# Fitting an antibody to a YlxR family protein

The binder, an antibody Fv, covers a patch of loops and neighbouring helix on a YlxR family protein from a Deltaproteobacteria bacterium. This surface mixes arginines, acidic side chains and exposed backbone.

Target: MSKSLQLRTCLGCGQRAPQPELVRLAAMPDGAIAADWRHRQPGRGGYLHQERSCWERFAARKGPVRSLQRSMSRAERQLLVARLRADSEL

Starting binder: VH: EVQLQQSGPELVKPGASVKMSCKASGYTFTDYNMHWNKQSHGKSLEWIGYIRPVTGETGYNHKFKGKATLTVDKSSSTAYMDVRTLTSEDSAVYYCGRRDDFSLEYWGQGTTLTVSS VL: DVLMTQTPLSLPVSLGDQASISCRSSQTGDPEIIRDYFEWYLQKPGQSPKLLIYKVSNRASGVPDRFSGSGSGTDFTLKISRVEAEDLGVYYCFQSFGNPLTFGGGTKLEIK

Predicted structure:
Amino acid sequence: MSKSLQLRTCLGCGQRAPQPELVRLAAMPDGAIAADWRHRQPGRGGYLHQERSCWERFAARKGPVRSLQRSMSRAERQLLVARLRADSEL
Amino acid sequence: EVQLQQSGPELVKPGASVKMSCKASGYTFTDYNMHWNKQSHGKSLEWIGYIRPVTGETGYNHKFKGKATLTVDKSSSTAYMDVRTLTSEDSAVYYCGRRDDFSLEYWGQGTTLTVSS
Amino acid sequence: DVLMTQTPLSLPVSLGDQASISCRSSQTGDPEIIRDYFEWYLQKPGQSPKLLIYKVSNRASGVPDRFSGSGSGTDFTLKISRVEAEDLGVYYCFQSFGNPLTFGGGTKLEIK
């Protein structure tokens, strides 16, 4: 019996997508908001398409990220996106 | 250049509280989380917790919950740690450290706390 | 709590020797998470700790290439290919994949 894919809302474009198409953001034990590529961190996650346009939209905002139950400054978002770009270039 | 300048040594009596500071310069204070560590004389480091300066959100080592309180003043780019109900077990050097991706890249010089009757 | 056990506690060497320091985690966890959140620090006498290695094997800026980190699962190793006087001090492993974040007990690298 197959399981249906979970849909999550992209923090960049606001569209729903199957979870495997998205990168999960989570709070790490050190307090950072970072990519959780293996979905290992407990708690609520944020999700982004693995696309520059979605990353840029997310980085242009500030304030609450309701799916993470945390606020992120524009600078925090920009640093996170810079890290995602560096990782994808590998 | 990134610098973390900690407040000077403290000599205090048991039962008192102390508030020490960590002033950041050379970067945007709200971009990085600040961590605190304790090192008793001749012993290993113990992680106390972190604070996110952008929001004031904290996470603590359960051993230090209720003992240590982390705060920030964004206008002065300064992190603070308040240690209450002091005992001789609180005598240590306390370090602040800026958390970069995957590391504590920058450390303060340490604040020595001596709790003596 | 994740316990980080370092061996040896004291490592006497002659200058120019190879040195090897072990760190063992009490929890196995996801290997890729552990690799991202495992670090080595050096504390020289009278100084604050300094980052040597992050993500198991990545040298921090300015760290000489005689330092190398390796490991997987629960077992991690720091090697120094040719010990110099400036390498003396106490080495700490550090995990940041679990709360509380924890340091190892330390390994003192010292001259015979």

Numbering is sequential along each chain. Binder residues are marked heavy or light, and all others belong to the target. Every structure and binding outcome here is a computer prediction, with nothing measured. Each candidate is built on, and compared with, the template: the best design so far.

## Heavy D101A

Problem: Should heavy D101A be considered a predicted gain-of-binding variant?

Solution: No, modelled binding is about neutral, and the template stays. In CDR-H3, heavy Asp101 forms a salt bridge with target Arg83. Alanine instead hydrogen-bonds to that arginine through its backbone, so the charge seems dispensable.

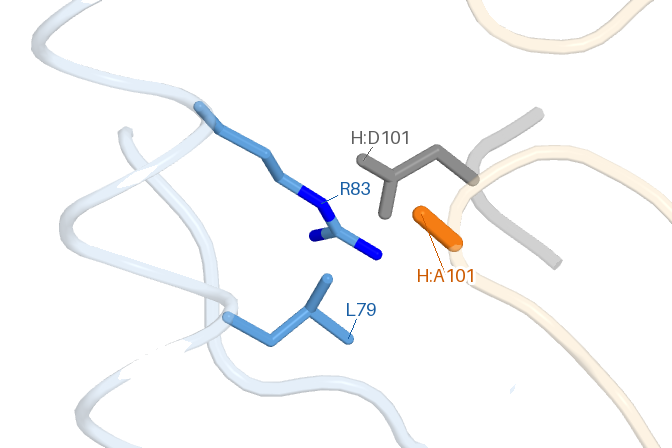
Heavy D101A beside target Leu79 and Arg83, with the old side chain gray, the new one orange and target residues blue. Each close-up shows one of several predicted models, with close polar atoms joined by dashes; the discussion ignores those that don't recur across predictions.

## Heavy R99S

Problem: Should I expect heavy R99S to boost binding?

Solution: No, expect a steep decline. Heavy Arg99, in CDR-H3, lies against target Asp30 and pairs with its charge. Serine is short and neutral, and the candidate cannot be placed reliably, suggesting that this pair anchors the complex.

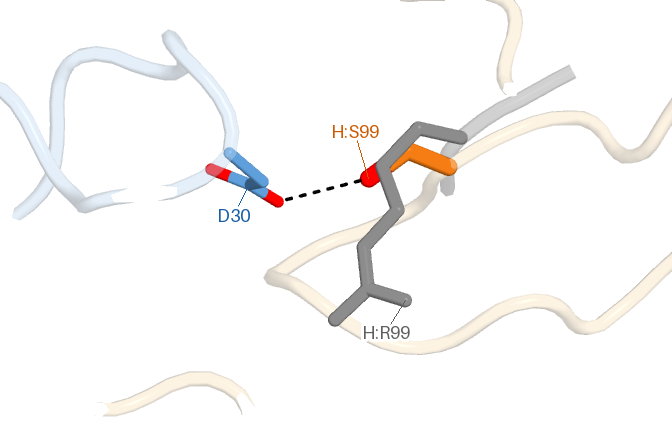
Heavy R99S near target Asp30.

## Heavy E57Y

Problem: What happens to predicted affinity when heavy E57Y is introduced?

Solution: It falls sharply. Heavy Glu57, in CDR-H2, makes a salt bridge with target Arg70. With tyrosine, no trustworthy binding arrangement emerges; lost charge or added bulk could be responsible.

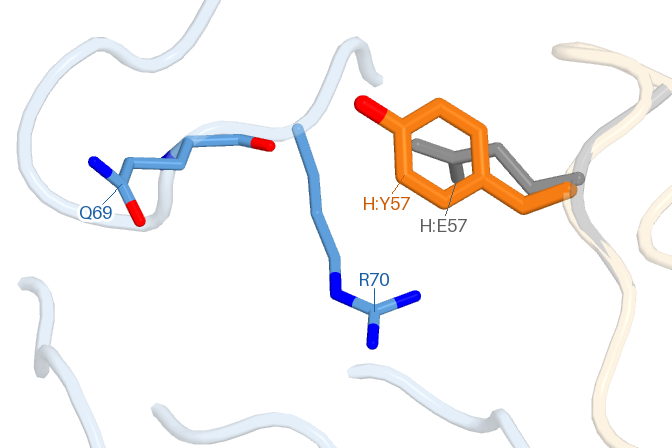
Heavy E57Y, laid onto the template's pose, near target Gln69 and Arg70.

## Heavy Y32M/light Y37R

Problem: Should heavy Y32M/light Y37R count as a predicted gain-of-binding variant?

Solution: Yes, it gains modelled binding and becomes the template. In CDR-H1, heavy Tyr32 has no lasting contact, whereas methionine reaches target Leu79. In CDR-L1, light Tyr37 only grazes target Met28 and Asp30, whereas arginine rests against Met28 and forms a salt bridge with Asp30. This candidate alone cannot divide the credit.

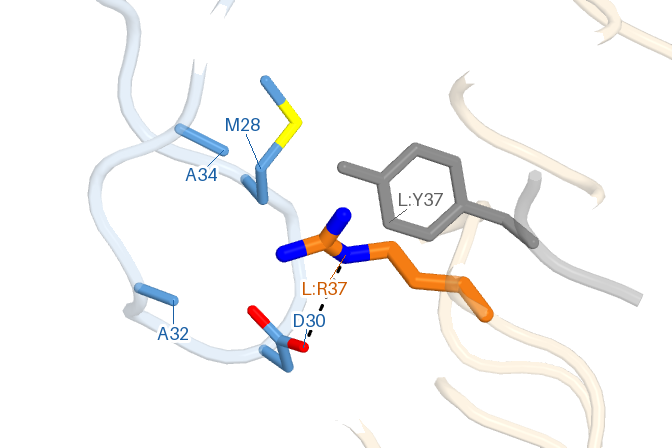
Light Y37R among target Met28, Asp30, Ala32 and Ala34.

## Heavy Y50T

Problem: Should I expect heavy Y50T to boost binding?

Solution: No, expect a large decline. The ring of heavy Tyr50, in CDR-H2, covers target Asp30 and Gly31. Threonine is probably too small to support that loop, and the candidate's placement becomes uncertain.

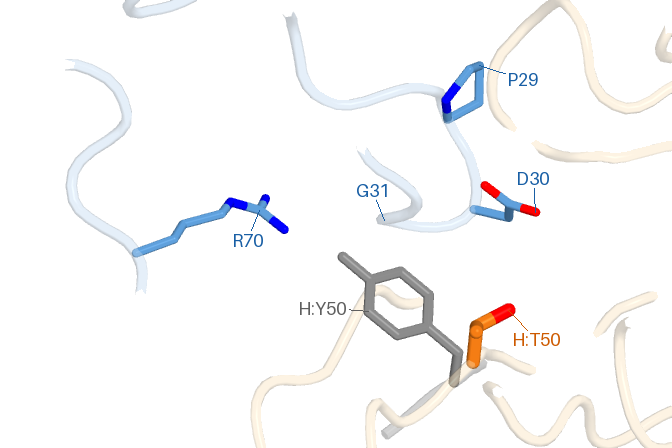
Heavy Y50T near target Pro29, Asp30, Gly31 and Arg70.

## Light I33T

Problem: What does light I33T do to computed affinity?

Solution: It falls. Light Ile33, in CDR-L1, nestles against target Met28 and Gln41. The smaller, more polar threonine holds neither consistently, which suggests that nonpolar bulk matters here.

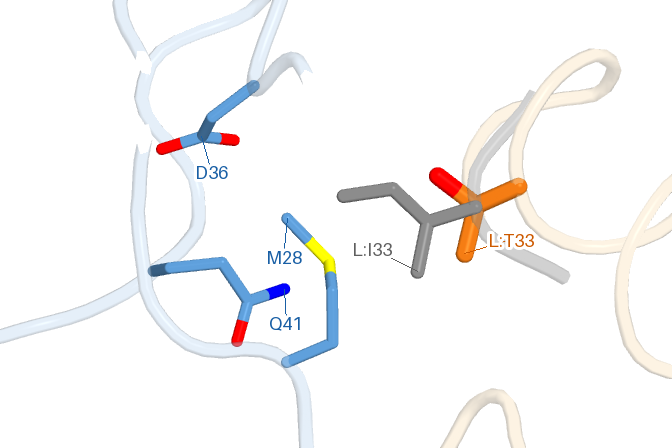
Light I33T near target Met28, Asp36 and Gln41.

## Light L101I

Problem: Is light L101I a predicted gain-of-binding variant?

Solution: Yes, it gains modelled binding and is carried forward. Both side chains sit against target Pro29 and Asp30 from CDR-L3, so their own contacts do not explain the gain. Nearby, light Asn99 reaches Pro29, and hydrogen bonds to the loop's backbone rearrange.

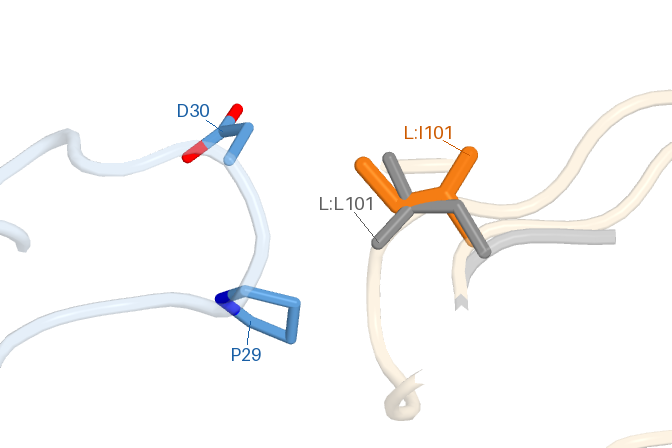
Light L101I beside target Pro29 and Asp30.

## Heavy D31N

Problem: Should I expect heavy D31N to boost binding?

Solution: No, expect a decline. Heavy Asp31, in CDR-H1, leans on target Ala75, which asparagine only brushes. No salt bridge is lost, so the contacts say little about why the acid is preferred.

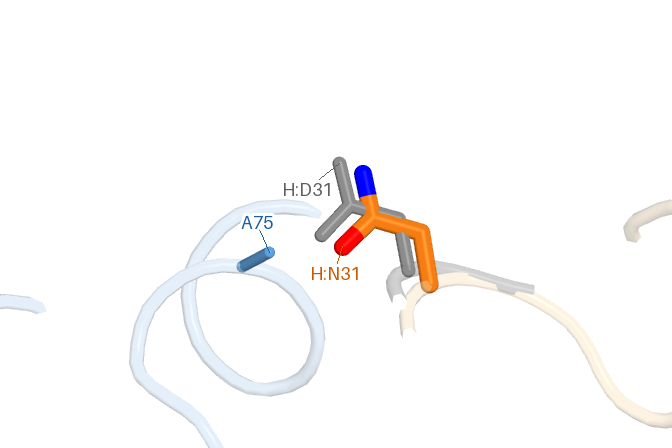
Heavy D31N near target Ala75.

## Light E32D

Problem: What happens to predicted affinity with light E32D?

Solution: It falls. Light Glu32, in CDR-L1, lies along target Trp37 and Arg38, forming a salt bridge with the latter. Aspartate keeps the bridge but loses the packing, while light Asp30 switches its charge pairing from target Arg40 to Arg38. Length appears to matter alongside charge.

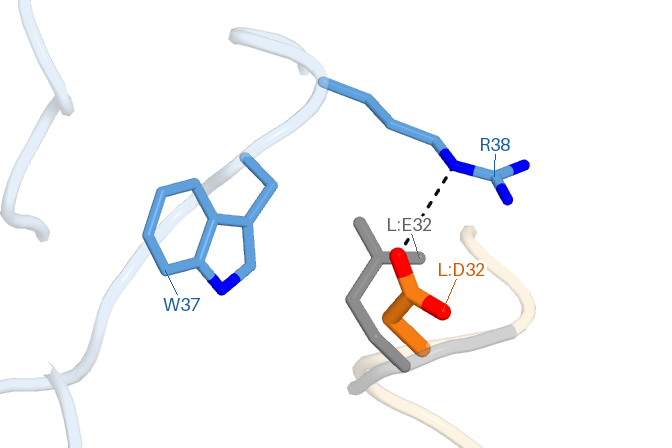
Light E32D beside target Trp37 and Arg38.

## Light R37Y

Problem: Should light R37Y be considered a predicted gain-of-binding variant?

Solution: No, it loses much of its modelled binding. Tyrosine preserves the contact with target Met28 but drops the salt bridge to Asp30. This reversal isolates light Arg37 as valuable, probably for its charge, despite the like-charged target Arg83 nearby.

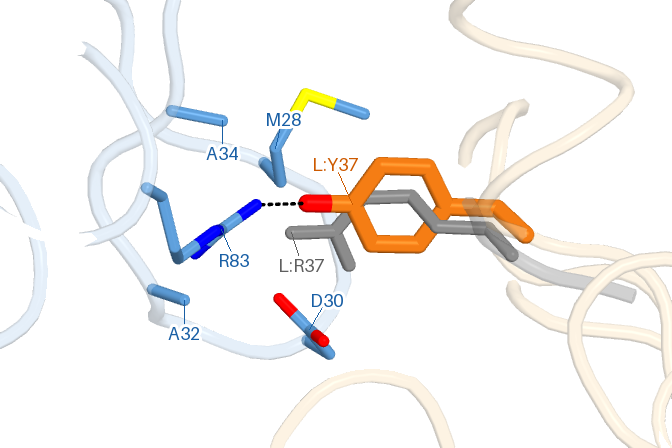
Light R37Y among target Met28, Asp30, Ala32, Ala34 and Arg83.

## Light R37G/F97N

Problem: Should I expect light R37G/F97N to boost binding?

Solution: No, expect a steep decline. Glycine gives up the arginine's hold on target Met28 and Asp30. In CDR-L3, light Phe97 skims target Pro29, and asparagine skims Pro29 and Gln41. Losing the arginine could suffice, but either mutation may contribute.

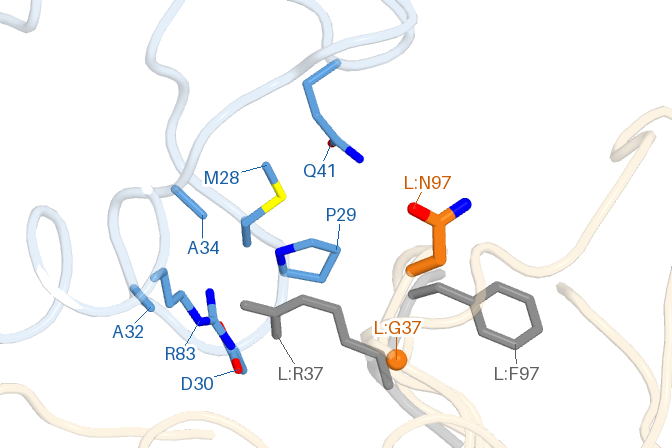
Light R37G/F97N near target Met28, Pro29, Asp30, Ala32, Ala34, Gln41 and Arg83.

## Light F97T

Problem: What happens to computed affinity when light F97T is introduced?

Solution: It falls sharply. Phenylalanine and threonine both make only glancing contact with target Pro29, which leaves the drop unexplained. The ring may brace the neighbouring binder loops, since light Asp30 again trades target Arg40 for Arg38.

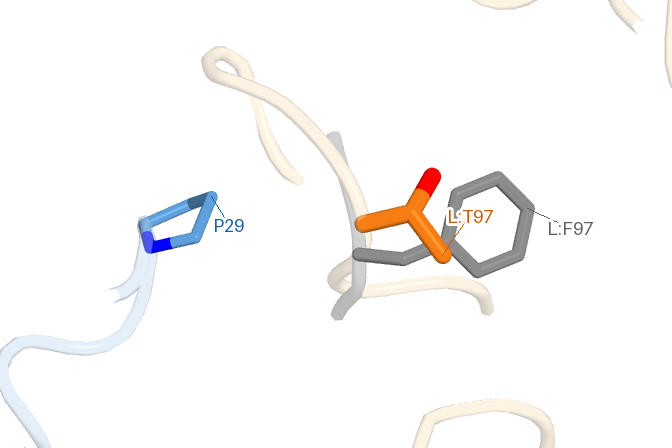
Light F97T near target Pro29.

## Heavy T55D

Problem: Does heavy T55D qualify as a predicted gain-of-binding variant?

Solution: Yes, it gains modelled binding and becomes the template. Heavy Thr55, in CDR-H2, hardly reaches target Ser71. Aspartate settles against it and hydrogen-bonds to its backbone, plausibly because a carboxylate suits an exposed amide. Heavy Asp31 also gains a hydrogen bond to target Ser73.

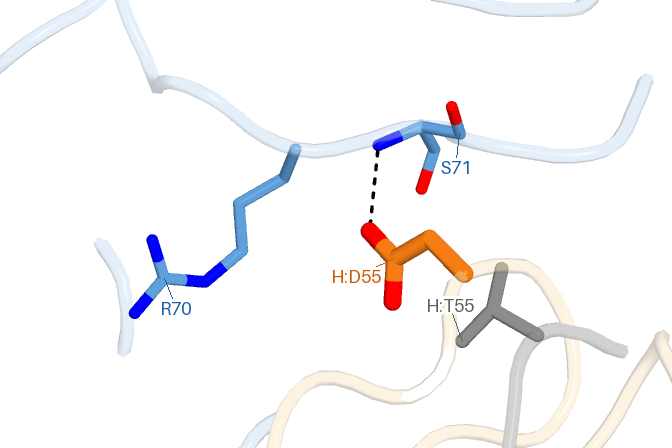
Heavy T55D beside target Arg70 and Ser71.

## Heavy N33Y

Problem: Should I expect heavy N33Y to boost binding?

Solution: No, expect a decline. Heavy Asn33, in CDR-H1, hydrogen-bonds to the backbone of target Gly31. Tyrosine keeps that bond, presses against Asp30 and Gly31, and adds hydrogen bonds to Arg70 and Glu76. Its bulk may unsettle its neighbours, however: heavy Asp31 releases target Ser73 and Ala75, and heavy His35 loses its bond to the backbone of target Asp30.

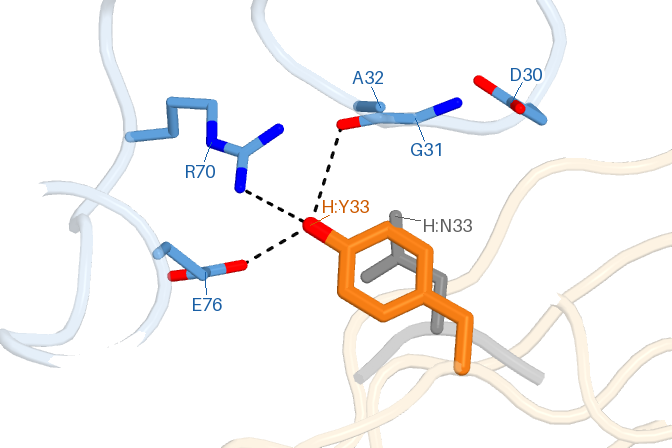
Heavy N33Y among target Asp30, Gly31, Ala32, Arg70 and Glu76.

## Light I101L

Problem: What does light I101L do to predicted affinity?

Solution: It holds roughly steady, and the template keeps isoleucine. Leucine covers target Pro29 and Asp30 just as isoleucine does. The earlier advantage of isoleucine may therefore depend on the surrounding design.

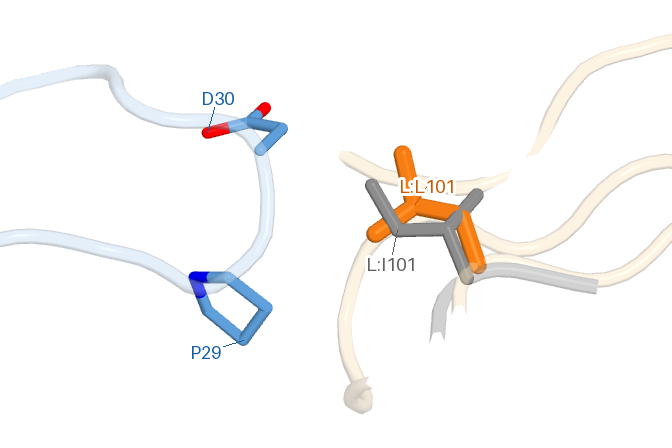
Light I101L beside target Pro29 and Asp30.

## What this target wants

The best design carries heavy Y32M/T55D and light Y37R/L101I. It is predicted, with a confidently modelled interface, to bind far better than the starting antibody.

Final binder: VH: EVQLQQSGPELVKPGASVKMSCKASGYTFTDMNMHWNKQSHGKSLEWIGYIRPVDGETGYNHKFKGKATLTVDKSSSTAYMDVRTLTSEDSAVYYCGRRDDFSLEYWGQGTTLTVSS VL: DVLMTQTPLSLPVSLGDQASISCRSSQTGDPEIIRDRFEWYLQKPGQSPKLLIYKVSNRASGVPDRFSGSGSGTDFTLKISRVEAEDLGVYYCFQSFGNPITFGGGTKLEIK

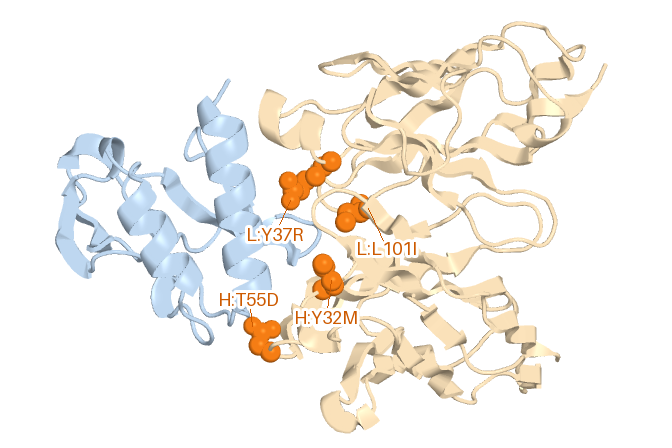
The final complex, with the target pale blue, the binder pale orange and side chains that differ from the start as orange spheres.

The predictions favor enclosing the target loop from Met28 to Gly31. Heavy Arg99 and light Arg37 supply positive charge to target Asp30, heavy Tyr50 provides an aromatic wall, and heavy Asn33 and His35 hydrogen-bond to the backbone. Light Ile33 and either isoleucine or leucine at light 101 add nonpolar packing.

Around that centre, they favor acids: heavy Glu57 for target Arg70, heavy Asp55 for the Ser71 backbone, heavy Asp31 near Ser73 and Ala75, and the longer glutamate at light 32 for Trp37 and Arg38. The charge of heavy Asp101 appears optional, and the value of heavy Met32 is never tested alone.

They argue against removing either arginine at target Asp30, shrinking heavy Tyr50 or light Ile33, and putting tyrosine at heavy 33 or 57. They also favor keeping light Phe97, however little of the target it touches.